Designing a minibinder against profilin-3-like

The target is profilin-3-like from Pleuronectoidei.

Target sequence: MSWDGYISNLMAPTASGKIVTSEAAICGIECLSVWAATQGYRSISTDEIRTLVGPRNNFSSCGPKVAGIKTMLLVDKMDDETAYSLNLKTVTDTDGQRYNLCVGKSLKALLVLKGVVGDVGGDLSAKMFTMVDYLKKNNM

Starting binder: QSEKERLEEQLPIFAAAYEEQKKLLQKAEENGGSEEAVARLRRRLAQYQAWFANMQRELEELEQ

Predicted complex (target, then binder):
């Protein structure tokens, strides 16, 4: 399956038919660049990827940027094998909206999901766990 | 390697991952796991099922 195929799976509805993901990106951990993404996440920068793959002890006081948008840390369980997820919330945008984000990493890839408006963090985390677990089992 | 062959190789690995999570859910339900833990595992299982259905549909399209 191509990386674009993995993006399609991340963007697909949940089993109940609910759309929960608005943007997705898959980035190379070594090359620090976007391998595949939806339109809005093609702008994720090398510096942003480096921050997300590096030490995260700072995130509780200074959240990372993703596609230029500042975030706040909710929960960091990215290295936890029972979760594989870093949960973030965007700052309030000019329309008064905040979005759940979920970040995970496999052996070779960093994955970033942006939720639709609403309480979708749990659904994003389920997609992230499933994808990271699968990629790790494929040595990807 | 063709896309069909890649999907056929991936399906057994995916099935094994699904069965592993199914066992964890069964244990949580039997041992009185918290409602949150059970809900989280059910949501993951549903995501595996949805992804498997997408892969099967993709494979059927490639067989045309």
């Amino acid at each position: 399956m191509s990386w674009d195929g993995y993006i399609s799976n991340l963007m697909a509805p949940t089993a109940s038919g609910k759309i929960v993901t608005s943007e997705a990106a898959i980035c190379g951990i070594e090359c620090l660049s976007v391998w595949a993404a939806t339109q809005g996440y093609r702008s994720i920068s090398t510096d942003e990827i480096r921050t997300l793959v590096g030490p995260r002890n700072n995130f509780s006081s200074c959240g990372p940027k993703v596609a230029g948008i500042k975030t706040m840390l909710l929960v960091d369980k990215m290295d936890d094998e029972t979760a594989y997820s870093l949960n973030l919330k965007t700052v309030t945008d000019t329309d008064g909206q905040r979005y759940n984000l979920c970040v995970g990493k496999s052996l070779k890839a960093l994955l970033v999901l942006k939720g639709v408006v609403g309480d979708v963090g749990g659904d994003l985390s389920a997609k992230m766990f499933t994808m990271v677990d699968y990629l790790k089992k494929n040595n990807m | 390697q063709s896309e069909k062959e890649r999907l056929e190789e991936q399906l057994p690995i995916f099935a094994a991952a699904y069965e592993e999570q199914k066992k964890l859910l069964q244990k949580a339900e039997e041992n009185g796991g918290s409602e949150e833990a059970v809900a989280r595992l059910r949501r993951r299982l549903a995501q595996y099922q949805a992804w498997f259905a997408n892969m099967q549909r993709e494979l059927e399209e490639l067989e045309q």

All structures and binding outcomes here are computed predictions, not measurements.

What does R43D, in the binder's second helix, do to the starting design?

Prediction: It ranks lower and is dropped. The arginine lay against target G122, D123 and A126. Aspartate gives up that packing and puts a negative charge beside D123, which probably repels it.

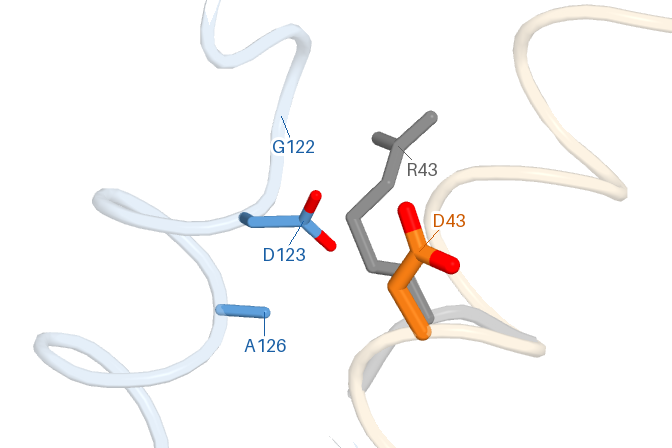
R43D beside target G122, D123 and A126, with the old side chain gray, the new one orange and target residues blue. Here and below, any dashes link polar atoms that lie close in one sampled model; only those that persist from model to model count as bonds in the text.

How does I13L, in the first helix, fare?

Prediction: This also ranks lower, so the starting design remains the current lead. Isoleucine rested on target K137 and N138, whereas leucine only grazes N138, and binder A17 loses K137. With size unchanged, side-chain branching seems to matter.

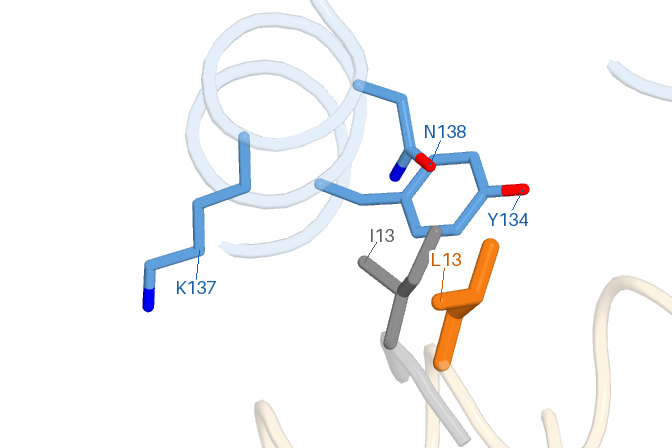
I13L near target Y134, K137 and N138.

What about W51F, in the second helix?

Prediction: It ranks higher and becomes the current lead. Phenylalanine keeps tryptophan's contacts with target Y6, N9, M131 and Y134, trading T130 for M1. Binder F14 now reaches target T130, and binder M55 reaches target Y134, so the smaller ring may let its neighbors settle closer.

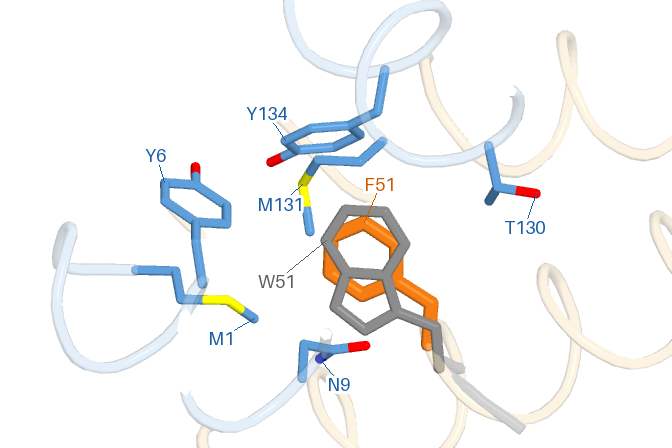
W51F among target M1, Y6, N9, T130, M131 and Y134.

What happens on adding R43L+A46G+Q47S, all in the second helix?

Prediction: The design ranks higher, and all three mutations carry forward. Where glutamine leaned on target K127 and T130, serine hydrogen-bonds to T130 and the A126 backbone. Binder L43 keeps arginine's contacts with target G122 and D123, and position 46 still only brushes target A15. The new bonds may explain the gain, though no mutation is tested alone.

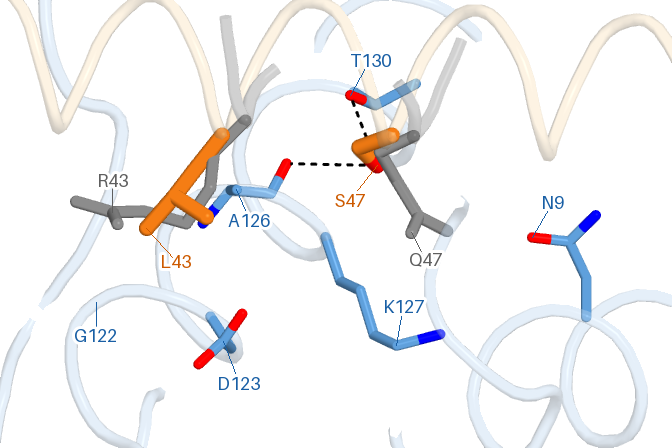
Q47S and R43L facing target G122, D123, A126, K127 and T130.

Where does Q10L+R44Q+F51N, spanning both helices, land?

Prediction: It ranks far lower than the current lead, and the binder sits differently. L10 moves from target Y134 and N138 to M72, Q44 lacks arginine's hydrogen bond to the target T82 backbone, and N51 bonds to the target L74 backbone. Losing several anchors together probably undoes the original fit.

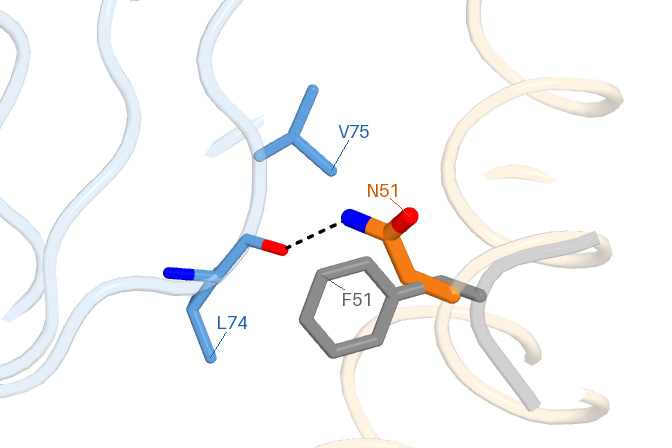
F51N near target L74 and V75, with the old binder laid onto the new pose.

How does A17G+L43V+S47P compare?

Prediction: It ranks about level, so the current lead stays. Proline replaces serine's hydrogen bonds with packing against target A126, K127 and T130. Valine keeps target D123, while glycine, in the first helix, only skims target D133 and K137. Serine's bonds appear dispensable in this combination.

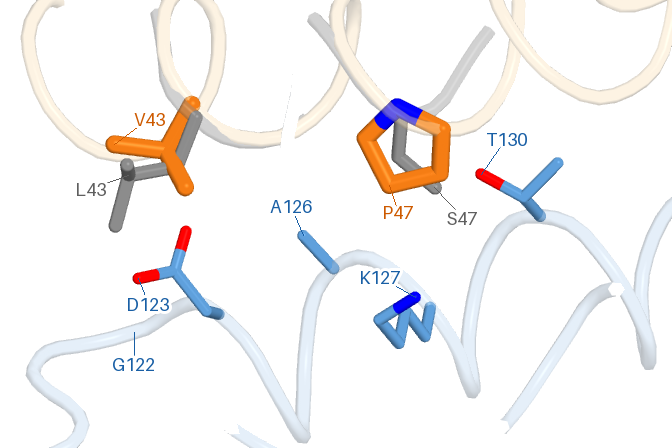
S47P and L43V beside target G122, D123, A126, K127 and T130.

What comes of E19R+A50S+E58M?

Prediction: This round ranks higher, giving a new current lead. In the second helix, S50 hydrogen-bonds to the target P13 backbone and touches T14, where alanine had no steady contact. Binder position 58 shifts from target M1 to G5, and binder E3 and L7 now nestle against M1. Position 19 stays off the interface. A broader grip on the target's N-terminal region plausibly helps, but the credit cannot be divided.

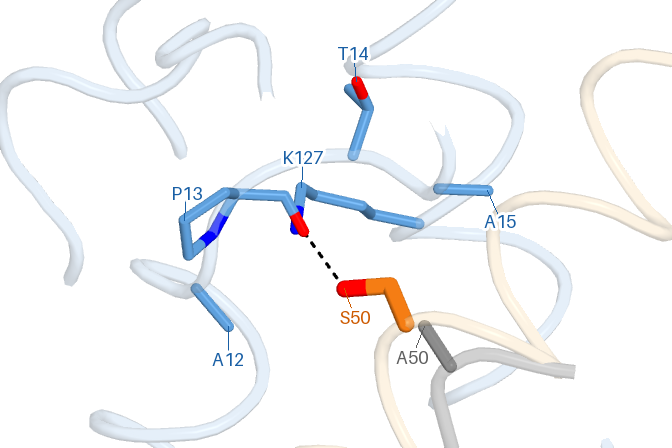
A50S near target A12, P13, T14 and A15.

What is the effect of Q10D+A53R+Q56R?

Prediction: The ranking hardly moves, and the mutations are not kept. Binder D10 retains hydrogen bonds to target Y134 and the M1 backbone but loses the one to Y6. In the second helix, R53 gains bonds to the backbone of target P13, T14 and A15, while R56 finds no partner. Gains and losses may cancel.

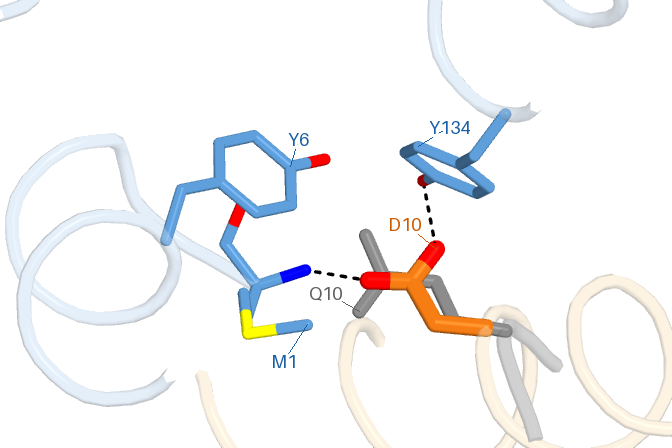
Q10D beside target M1, Y6 and Y134.

How does the current lead respond to R44L+M55E+Q64A?

Prediction: The variant ranks far lower. Leucine touches target A126 and F129 but cannot make arginine's bond to T82. Glutamate exchanges methionine's packing against target M1 for a hydrogen bond to N9, and binder E3 and L7 lose M1 too. Position 64, at the binder's tip, has no steady contact, so the other two mutations are likelier causes.

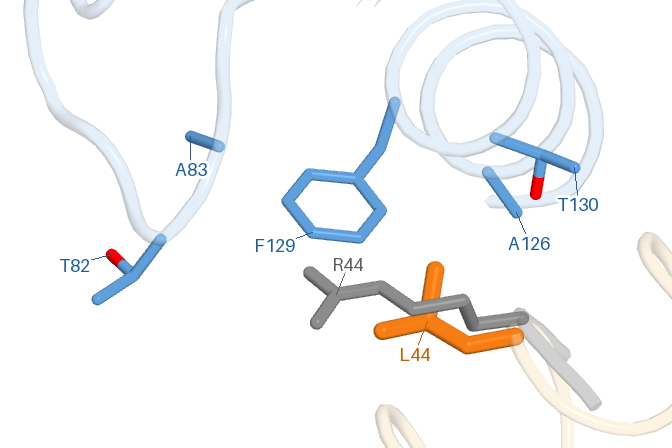
R44L near target T82, A126 and F129.

What does R6Q+Q10D+Q49L do?

Prediction: It ranks about the same, leaving the current lead in place. In the first helix, Q6 gains a hydrogen bond to the target M1 backbone, while D10 again loses target Y6. Binder position 49 scarcely reaches target A15 with either side chain.

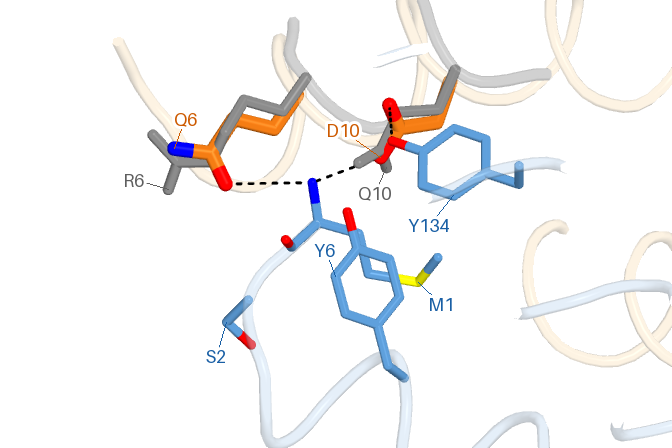
Q10D and R6Q beside target M1, S2, Y6 and Y134.

And A17K+R44Y+S47L?

Prediction: This combination ranks far lower. Lysine brings a positive charge close to target K137, and binder E20 loses its salt bridge to that residue. Tyrosine and leucine both lie against target A126 and T130, but the hydrogen bonds from binder positions 44 and 47 are gone. Repulsion and lost polar contacts could both contribute.

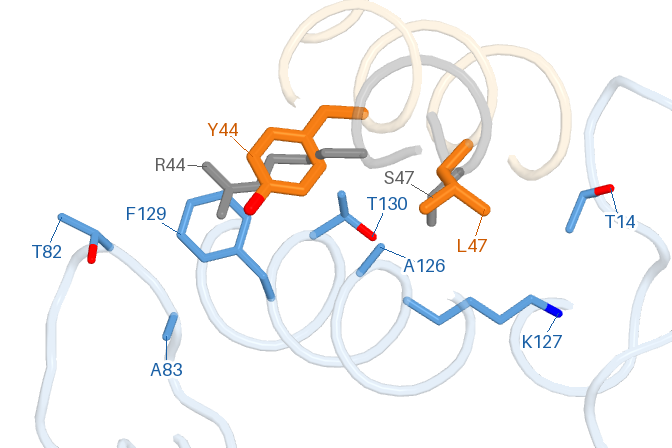
S47L and R44Y facing target T82, A126, K127, F129 and T130.

Where does Q10W+R44W+F51S rank?

Prediction: Far lower, with no reliable placement of the binder, so the new contacts are unknown. The mutations remove the side chains that bonded to target M1, Y6, T82 and Y134, along with the ring that rested on target N9, K127, T130 and M131.

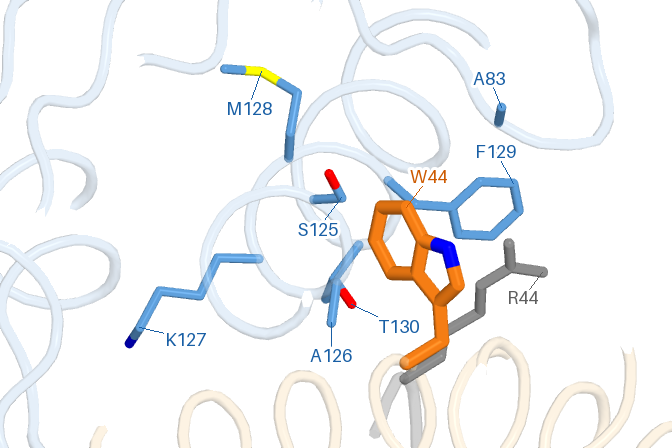
R44W near target A83, A126 and F129, with the variant laid onto the earlier design's pose.

What happens with F51L alone?

Prediction: The design ranks far lower. Leucine keeps target N9 and picks up Y134, but loses K127, T130 and M131. Being hydrophobic is apparently not enough, and a flat ring probably spans this patch between two target helices better.

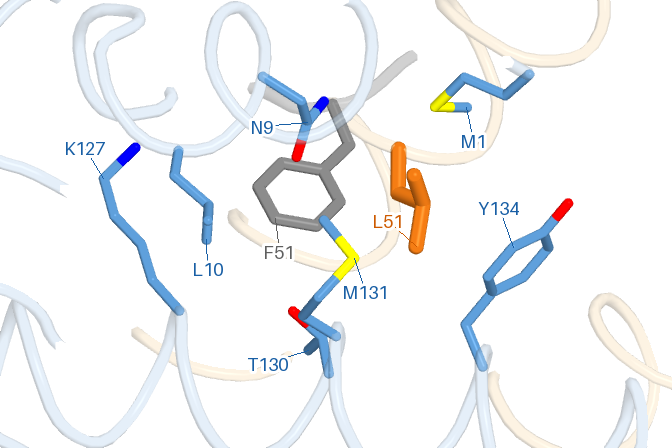
F51L among target N9, K127, T130, M131 and Y134.

How does L43F+R44V+F51Y turn out?

Prediction: It ranks far lower, and the binder cannot be placed with confidence. Phenylalanine adds bulk where leucine met target G122, valine cannot reproduce the bond to target T82, and tyrosine adds a hydroxyl to the ring that met target M131. Without trustworthy contacts, the cause stays open.

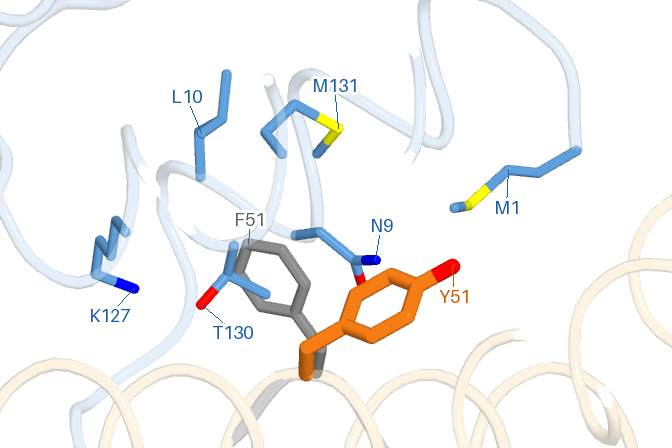
F51Y near target N9, K127, T130 and M131, with the variant laid onto the earlier design's pose.

What does M55E do by itself?

Prediction: It ranks far lower than the current lead. Glutamate still touches target M1, as methionine did, but binder Q10 loses its hold on M1. A charge may be poorly suited to this greasy neighbor, though the contacts do not fully explain so large a drop.

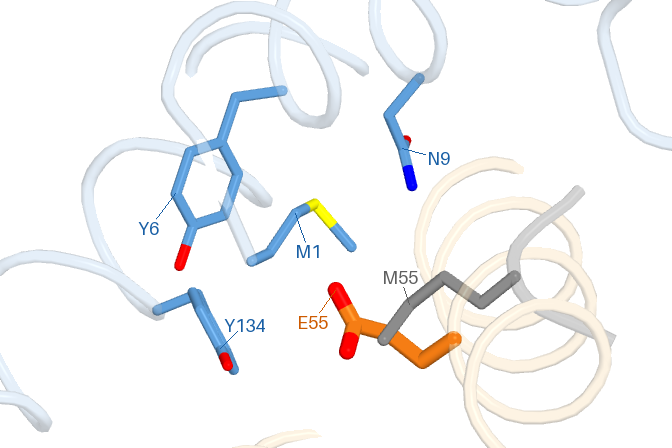
M55E beside target M1, Y6, N9 and Y134.

And R44L by itself?

Prediction: It ranks lower, by less than it did alongside M55E+Q64A. Leucine keeps target F129 and adds A126, but gives up the T82 backbone bond. Binder R40 takes over that bond, seemingly without making up the loss, and binder E20 loses its salt bridge to target K137.

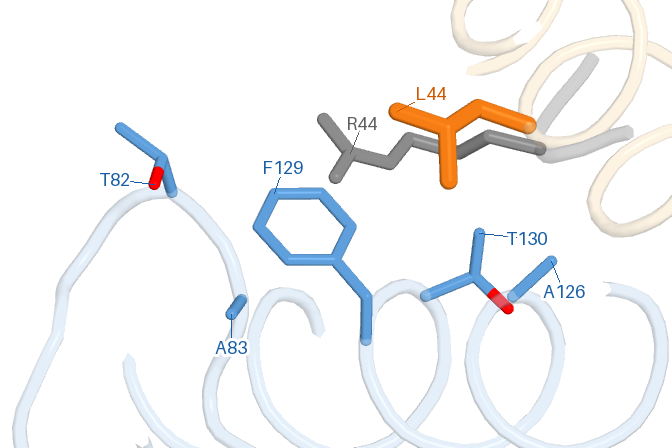
R44L facing target T82, A83, A126, F129 and T130.

The best design overall carries E19R+R43L+A46G+Q47S+A50S+W51F+E58M. It ranks far higher than the start, and its interface is confidently predicted.

Final binder: QSEKERLEEQLPIFAAAYREQKKLLQKAEENGGSEEAVARLRLRLGSYQSFFANMQRMLEELEQ

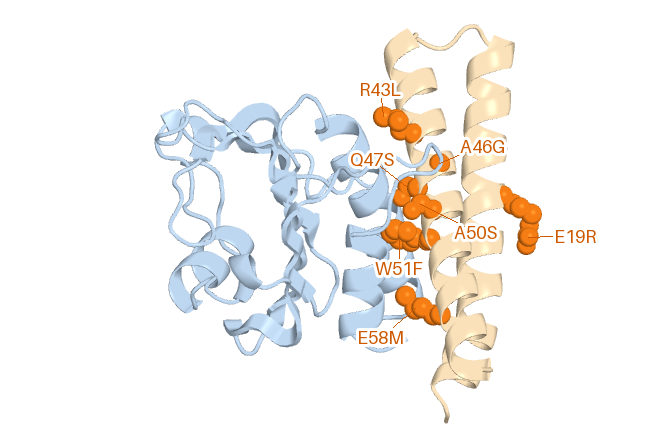
The final complex, with the target pale blue, the binder pale orange and side chains that differ from the start as orange spheres.

The predictions favor phenylalanine at binder position 51, against target N9, K127, T130 and M131, over tryptophan and especially leucine. Single mutations also support isoleucine at 13, methionine at 55 beside target M1, and arginine at 44, reaching target T82 and F129. Serines at 47 and 50, which bond to the target backbone, and leucine at 43 and methionine at 58 are favored only as members of groups. In the modelled first helix, Q10 and F14 hold target M1 and Y134, and E20 pairs with target K137.

The predictions disfavor acidic side chains at binder positions 43 and 55, replacing R44 and F51 together, and possibly a positive charge at 17. Extra hydrogen bonds, such as those from binder positions 6 and 53, do not guarantee stronger predicted binding.